The target was a Uma2 family endonuclease from Cytophagales.

Target sequence: MGSSSLRAIIVYYLTGFISRFIDEDTYNVLVNEAGLHLDHRTNLANDIAIFEQTVLPGNRISKKYADVPPKIAIEVDIEADVAEMTETGYIYKKTRKLFDFGVQKIIWVLTDAQVVMIATPERIETVNWDKDVEIMDGNAFNIGAYLTKKGISIP

Starting minibinder: MTEDARELMEKVRRGEPELPVASSWVRRQPRLSKAERREVFRQLLLALNRGDAEEVDRVVREVRRRQ

Here is the predicted structure of the unmutated complex.
């Protein structure tokens, strides 16, 4: 129903952070519910998706959903509760589908629990969101520090 | 150390993902409000992820004390 300003400002922060370090000759960064076409029955979207130019080159940017995997996907969630954090919960299901599609790394910002999950096919690491979290190549963001700097208090 | 804390630590040591391990335990706890479940879950998840057995045990004891 209503929009979440918390989700929006976090996505804005992460997008700006990425734009300052990303090599535009090597990567395409898609934002604003970047659509992925996994197969004829399955479409997903990511808040932020980082693609290698070799996988999704500029001449393949079109009016259609991307049918190749991003290297890194970032999700900011405001809806999850403890009951949805099971092996069969929507976060876990979406994570599995993205890995099956070929995504290498997924970063989940879980605003309810105030944690960041860093997932690869091999493991999931979870940290408090006041910690530095690397996206790639030593570039680390910090949700908690940003929110504090902006005077945003989430109970 | 409580039996629950020992079991939680062992599941994670064997390679079970912390997220479902923490969630499953929290869901089985009676008499927790939704807000209490979220906070307990957060505490437990972070403690399990860093391997802090004392903190896991503290969280388990605190939840039991509230029952």
């Amino acid at each position: 129903m209503g929009s979440s300003s918390l989700r929006a400002i976090i996505v804005y922060y992460l997008t700006g952070f990425i734009s300052r370090f990303i090599d535009e000759d090597t990567y395409n960064v898609l934002v604003n519910e970047a659509g992925l076409h996994l197969d004829h029955r399955t479409n997903l979207a990511n808040d932020i998706a980082i693609f290698e130019q070799t996988v999704l080159p500029g001449n393949r940017i079109s009016k259609k959903y991307a049918d190749v995997p991003p290297k890194i996907a970032i999700e900011v969630d405001i809806e999850a509760d403890v009951a949805e954090m099971t092996e069969t919960g929507y976060i876990y299901k979406k994570t599995r589908k993205l890995f099956d599609f070929g995504v290498q790394k997924i970063i989940w910002v879980l605003t309810d629990a105030q944690v960041v999950m860093i997932a690869t096919p091999e493991r999931i690491e979870t940290v408090n969101w006041d910690k530095d979290v690397e996206i790639m190549d030593g570039n680390a963001f910090n949700i908690g520090a940003y929110l504090t700097k902006k005077g945003i208090s989430i109970p | 150390m409580t039996e629950d804390a020992r079991e939680l630590m062992e599941k994670v040591r064997r390679g079970e993902p912390e997220l479902p391990v923490a969630s499953s335990w929290v869901r089985r706890q009676p008499r927790l409000s939704k807000a209490e479940r979220r906070e307990v879950f957060r505490q437990l998840l972070l403690a399990l992820n860093r391997g802090d057995a004392e903190e896991v045990d503290r969280v388990v004891r605190e939840v039991r004390r509230r029952q």

All structures and binding outcomes here were predicted by computation, and none was measured.

The first mutant was R38->L/L45->F/L46->S, all in the binder's third helix. R38 had formed a salt bridge with target D112, L45 had rested on target T126, and L46 on V115 and V127. The calculation showed no real preference, so the starting design remained the incumbent. L38 kept contact with D112 but lost the bridge, F45 spread over V115, T126 and V127, and S46 only grazed N128. The binder shifted and made new polar contacts, so gains may have offset losses.

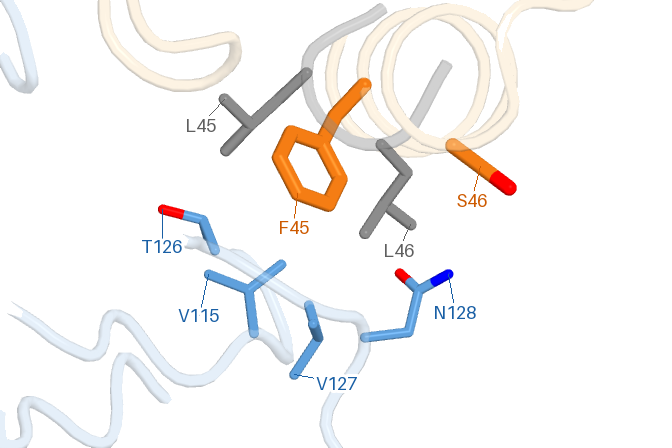
L45->F/L46->S near target V115, T126, V127 and N128, with old side chains gray, new ones orange and target residues blue. In every panel, a dashed line is a polar contact in that particular model; a bond that most other predictions lack is treated as absent in the text.

Next came L19->I/S23->N/R42->F. In the second helix, L19 had touched target M117 and S23 had hydrogen-bonded to the V82 backbone; in the third, R42 had bonded to the A113 backbone. This mutant ranked lower and was dropped. It could not be placed reliably on the target, and no single substitution could be blamed.

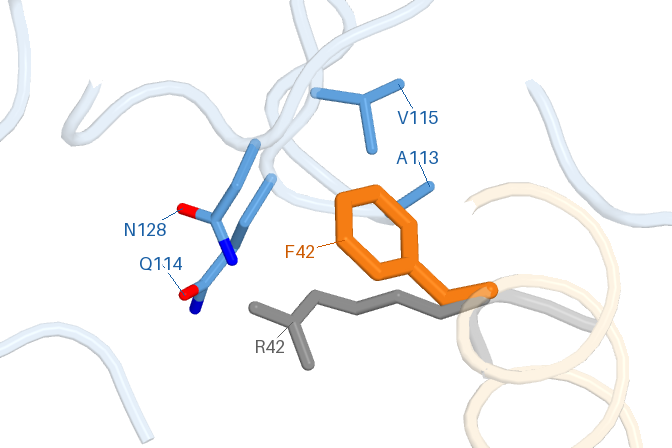
R42->F laid onto the earlier design's pose, near target A113, Q114, V115 and N128.

P20->I replaced a second-helix proline that had lain against target E87. Predicted affinity increased, and this became the incumbent. I20 reached target T88 and Y92, and binder F41 traded M85 for T88. A longer hydrophobic side chain probably covered the tyrosine ring in a way that proline could not.

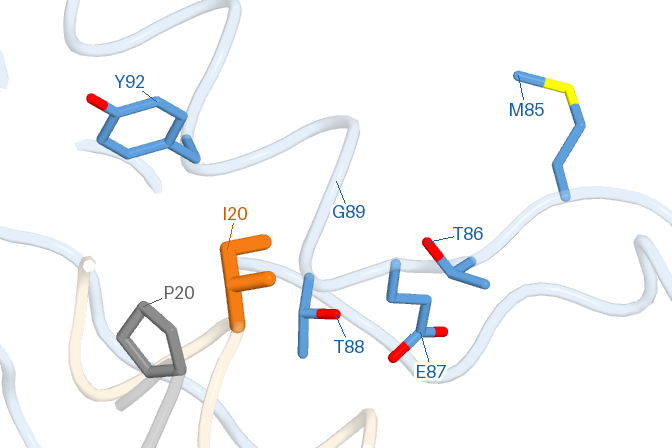
P20->I beside target E87, T88 and Y92.

In M9->I/L19->F/N49->D, the first-helix M9 had made no lasting target contact. L19 now lay against target T88, I91 and M117, while N49, in the third helix, touched E125 and hydrogen-bonded to the backbone of I124 and T126. The combination was disfavored by the calculation. I9 stayed off the interface and F19 added Y92, but D49 lost the bond to I124, a loss that may have outweighed the added aromatic contact.

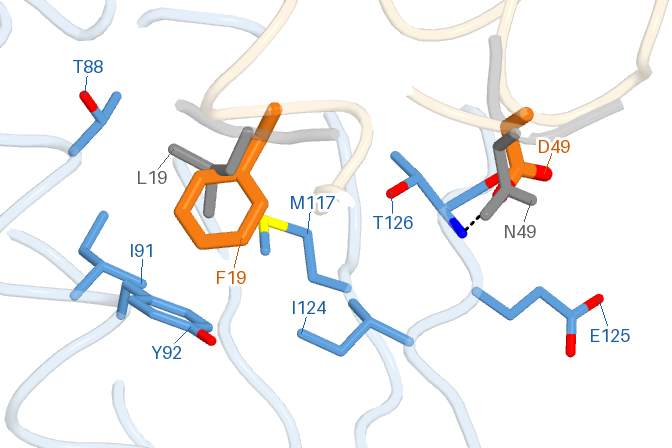
L19->F/N49->D with target I91, Y92, M117, I124, E125 and T126.

S23->N/R38->K/L45->T altered the serine now hydrogen-bonded to target T88, the arginine paired with D112, and the leucine on T126. The mutant was far inferior by the score, and its position on the target was uncertain. Both mutants carrying N23 had now behaved this way, hinting at limited room there, although neither tested it alone.

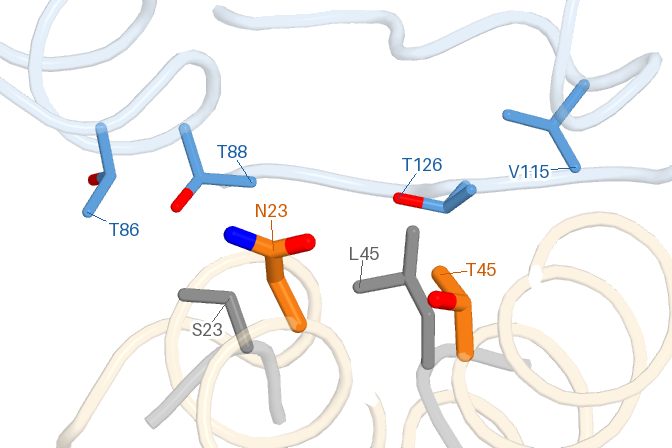
S23->N/L45->T near target T86, T88, V115 and T126.

N49->D was then made by itself, changing the amide that bonded to the target backbone at I124 and T126. It was predicted to destabilize the complex. The aspartate kept the T126 bond and the E125 contact but lost I124. Asparagine can both donate and accept hydrogen bonds, whereas aspartate normally only accepts, and its charge was probably unwelcome beside E125.

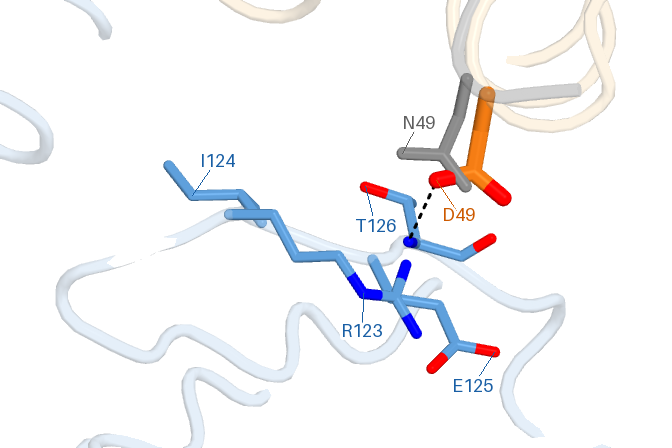
N49->D alongside target R123, I124, E125 and T126.

I20->L exchanged the isoleucine on target T88 and Y92 for its isomer. The calculation favored leucine, which was carried forward. Its partners were the same, so the contacts did not explain the gain; a closer fit or leucine's greater comfort in a helix may have contributed.

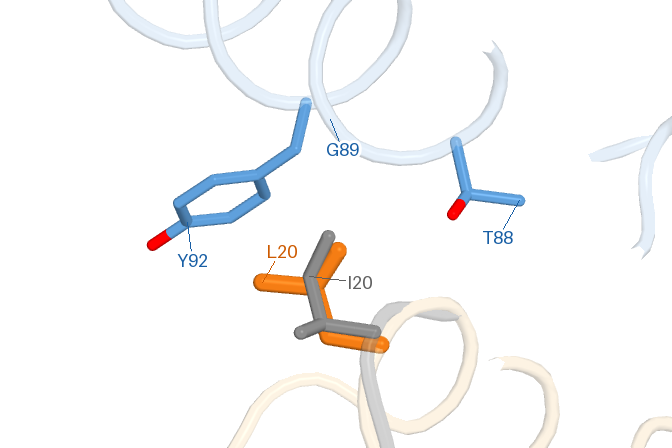
I20->L next to target T88, G89 and Y92.

L19->F/L20->I/N49->D changed the leucine on target T88, I91 and M117, its neighbor on T88 and Y92, and the asparagine bonded to I124 and T126. Predicted affinity decreased. F19 added Y92 and I124, and D49 formed a salt bridge with target R123, but the I124 hydrogen bond vanished and binder F41 left T88. The new contacts apparently could not make up for two substitutions that had each been the poorer choice before.

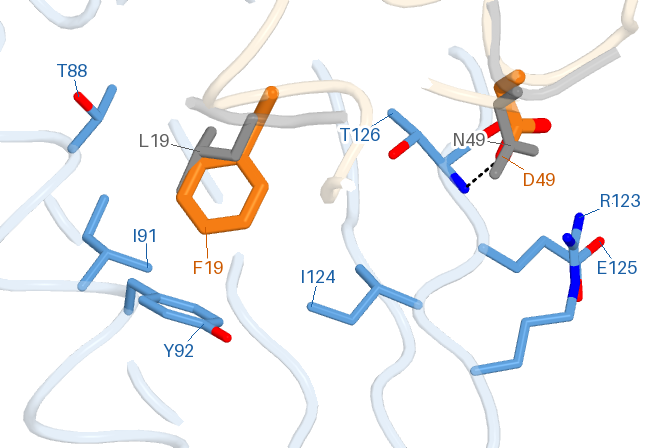
L19->F/N49->D among target I91, Y92, R123, I124, E125 and T126.

S23->G removed a side chain that touched target A83 and hydrogen-bonded to T88. This mutant was inferior by the score, and the L20 design stayed. Glycine held no lasting target contact, so the likely cost was a hydrogen bond given up for nothing in return.

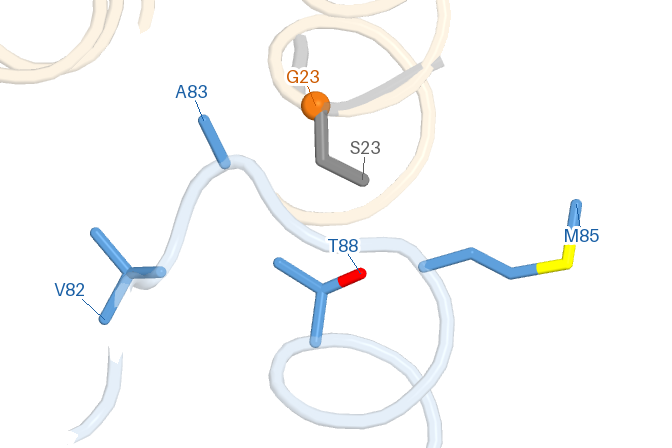
S23->G near target V82, A83, M85 and T88.

L19->F/L20->I/S23->G changed three second-helix residues that all touched target T88, with L19 also on I91 and M117, L20 on Y92 and S23 on A83. Together they were predicted to stabilize the complex, and the mutant became the incumbent. F19 settled among M85, I91, Y92, M117 and I124, and I20 against T86, E87 and Y92. G23 only brushed V82 and M85, while binder V26 and R27 gained contact with V82, R27 also bonding to its backbone. Glycine, unhelpful alone, may have left room for this rearrangement around the phenylalanine, but the gain belonged to the combination.

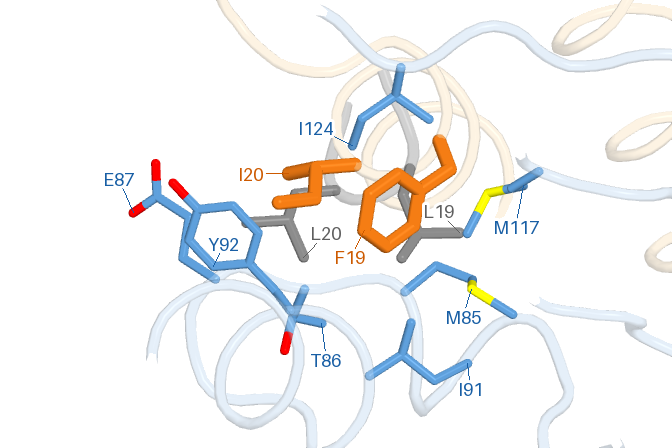
L19->F/L20->I amid target M85, T86, E87, I91, Y92, M117 and I124.

N49->D was made in this new background, where the asparagine touched target E125 and bonded to the T126 backbone. It ranked much lower. D49 kept that bond but withdrew from E125, consistent with repulsion between the acids. Farther away, binder F19 left M85 and I20 left T86 and E87, both moving onto T88.

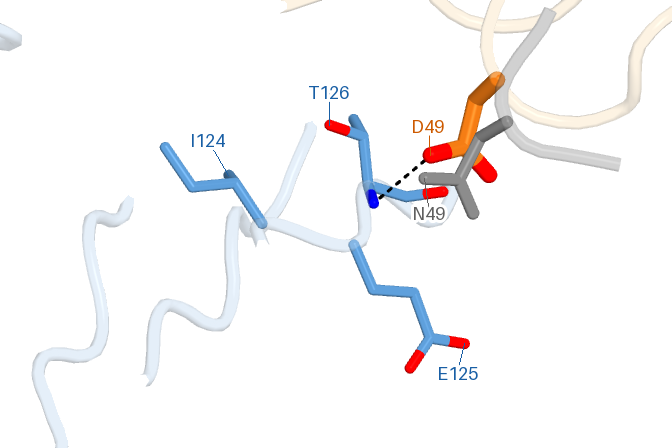
N49->D beside target I124, E125 and T126.

F19->V shrank the residue lying among target M85, I91, Y92, M117 and I124. Predicted affinity fell sharply. Valine retained only M85 and M117, and binder V26 and R27 lost their hold on V82. It was probably too short to fill this hydrophobic patch and keep the helix seated.

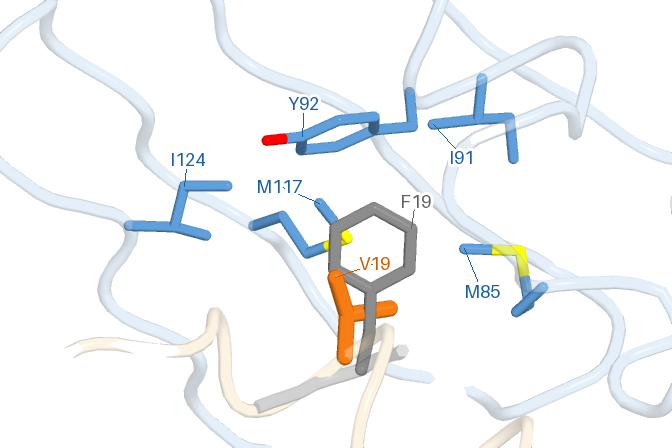
F19->V with target M85, I91, Y92, M117 and I124.

E7->R/R27->K/E36->Q changed two glutamates without lasting target contacts, and the second-helix arginine that bonded to the backbone of target V82 and M85. The calculation strongly disfavored it. R7 and Q36 remained off the interface, while K27 merely skimmed A83 and T86. Losing the guanidinium group, which can donate hydrogen bonds in several directions, was the likeliest cause, though the other substitutions could have contributed.

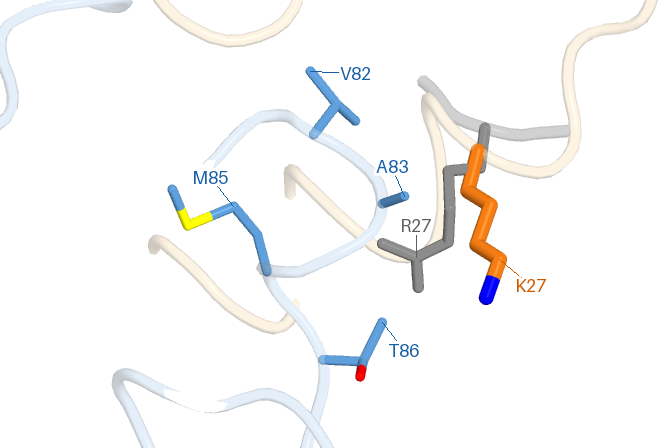
R27->K near target V82, A83, M85 and T86.

R64->L lay in the binder's fourth helix, where the arginine had no steady partner on the target. The ranking was essentially unchanged, and the incumbent was kept. Leucine found no partner either, which presumably explained the indifference.

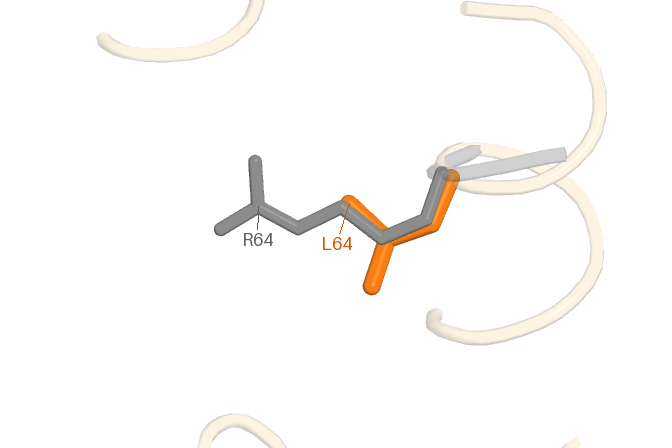
R64->L, with no target residue close enough to be drawn.

N49->R put a long, positive side chain in place of the amide on target E125 and T126. It was predicted to destabilize the complex greatly, and no dependable binding mode emerged. Although arginine might have paired with E125, its failure alongside that of aspartate suggested that this strand suited a compact, neutral hydrogen-bonding group.

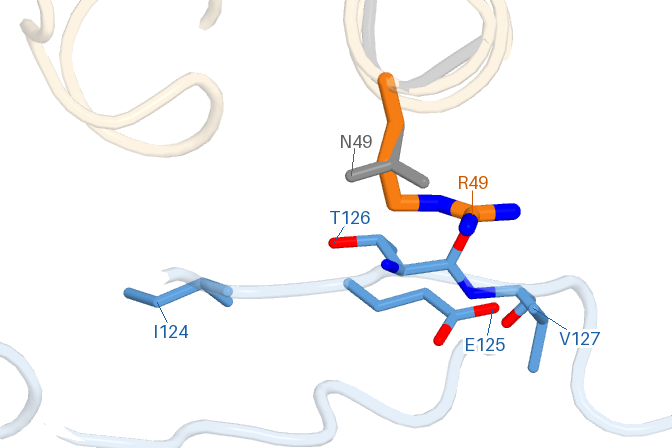
N49->R laid onto the earlier design's pose, beside target I124, E125, T126 and V127.

L45->M replaced the third-helix leucine resting on target T126. The result was markedly inferior by the score. Methionine kept T126 and reached M117, and binder E18 gained a bond to T126, but F19 and I20 slid from the M85–E87 loop onto T88. Extending toward M117, which F19 also touched, may have disturbed the second helix.

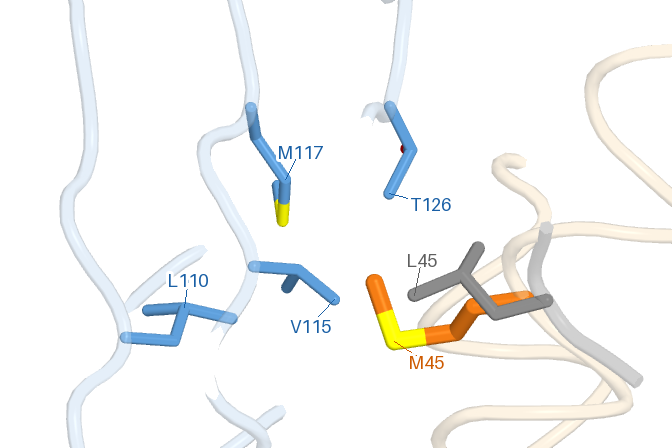
L45->M among target L110, V115, M117 and T126.

F41->W enlarged the third-helix ring that sat against target V82, M85 and A113. It ranked far below the incumbent. Tryptophan gained A83 and L110 but lost M85, and binder F19 and I20 again moved to T88. The bulkier ring probably disrupted the fit around M85.

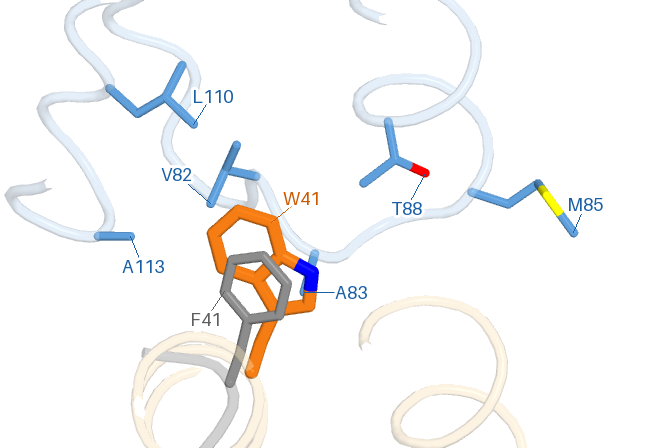
F41->W with target V82, A83, M85, L110 and A113.

F19->L/I20->V/R42->D trimmed both binder residues on target Y92 and its surroundings, and reversed the charge of the arginine now hydrogen-bonded to N128. Predicted affinity decreased steeply, and the binder's placement was unreliable. Reduced hydrophobic coverage and the loss of a hydrogen-bond donor were both plausible causes, but could not be separated.

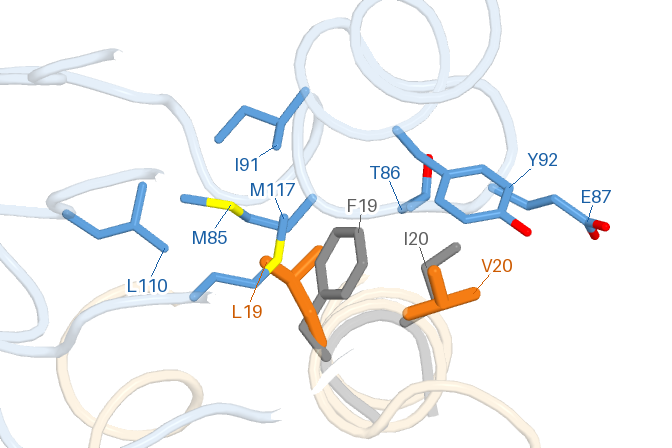
F19->L/I20->V near target M85, T86, E87, I91, Y92 and M117.

I20->K introduced a charge where isoleucine had lain against target T86, E87 and Y92. This was heavily disfavored by the calculation. Despite the nearby E87, lysine made no lasting contact; binder F19 also lost M85, and V26 and R27 loosened from V82. The position seemed to need a hydrophobic side chain against the tyrosine.

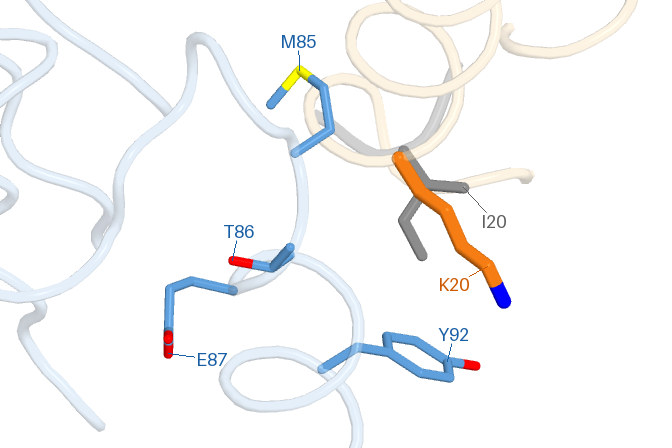
I20->K near target M85, T86, E87 and Y92.

The best design overall therefore differed from the start by L19->F/P20->I/S23->G. It ranked far higher than the starting binder, and its interface was predicted with confidence.

Final minibinder: MTEDARELMEKVRRGEPEFIVAGSWVRRQPRLSKAERREVFRQLLLALNRGDAEEVDRVVREVRRRQ

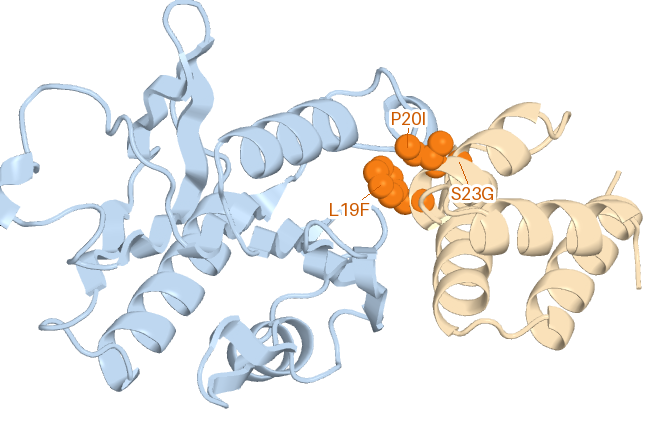
The whole final complex, with the target pale blue, the binder pale orange and the side chains that differ from the start as orange spheres.

On this target, the predictions favored hydrophobic coverage flanked by hydrogen bonds to the backbone. From the binder's second helix, they favored phenylalanine at 19, filling the patch of target M85, I91, Y92, M117 and I124, and a branched hydrophobic residue, isoleucine or leucine, at 20 against Y92. Glycine at 23 was favored only together with F19 and I20. V26 covered target V82, and arginine appeared preferable at 27 for bonding to the V82 and M85 backbone.

From the third helix, the predictions favored phenylalanine at 41 against target V82, M85 and A113, leucine at 45 on T126, and neutral asparagine at 49 bonded to the T126 backbone. Binder R38 on D112, R42 on N128 and L46 on V115 and the T126–N128 strand completed the interface, though none was varied alone.

The calculations argued against a small side chain at binder position 19, lysine at 20, either charge at 49, tryptophan at 41 and methionine at 45. Those last two gained target contacts yet ranked far lower, so additional contact was a poor guide when it came at the expense of the fit around target M85.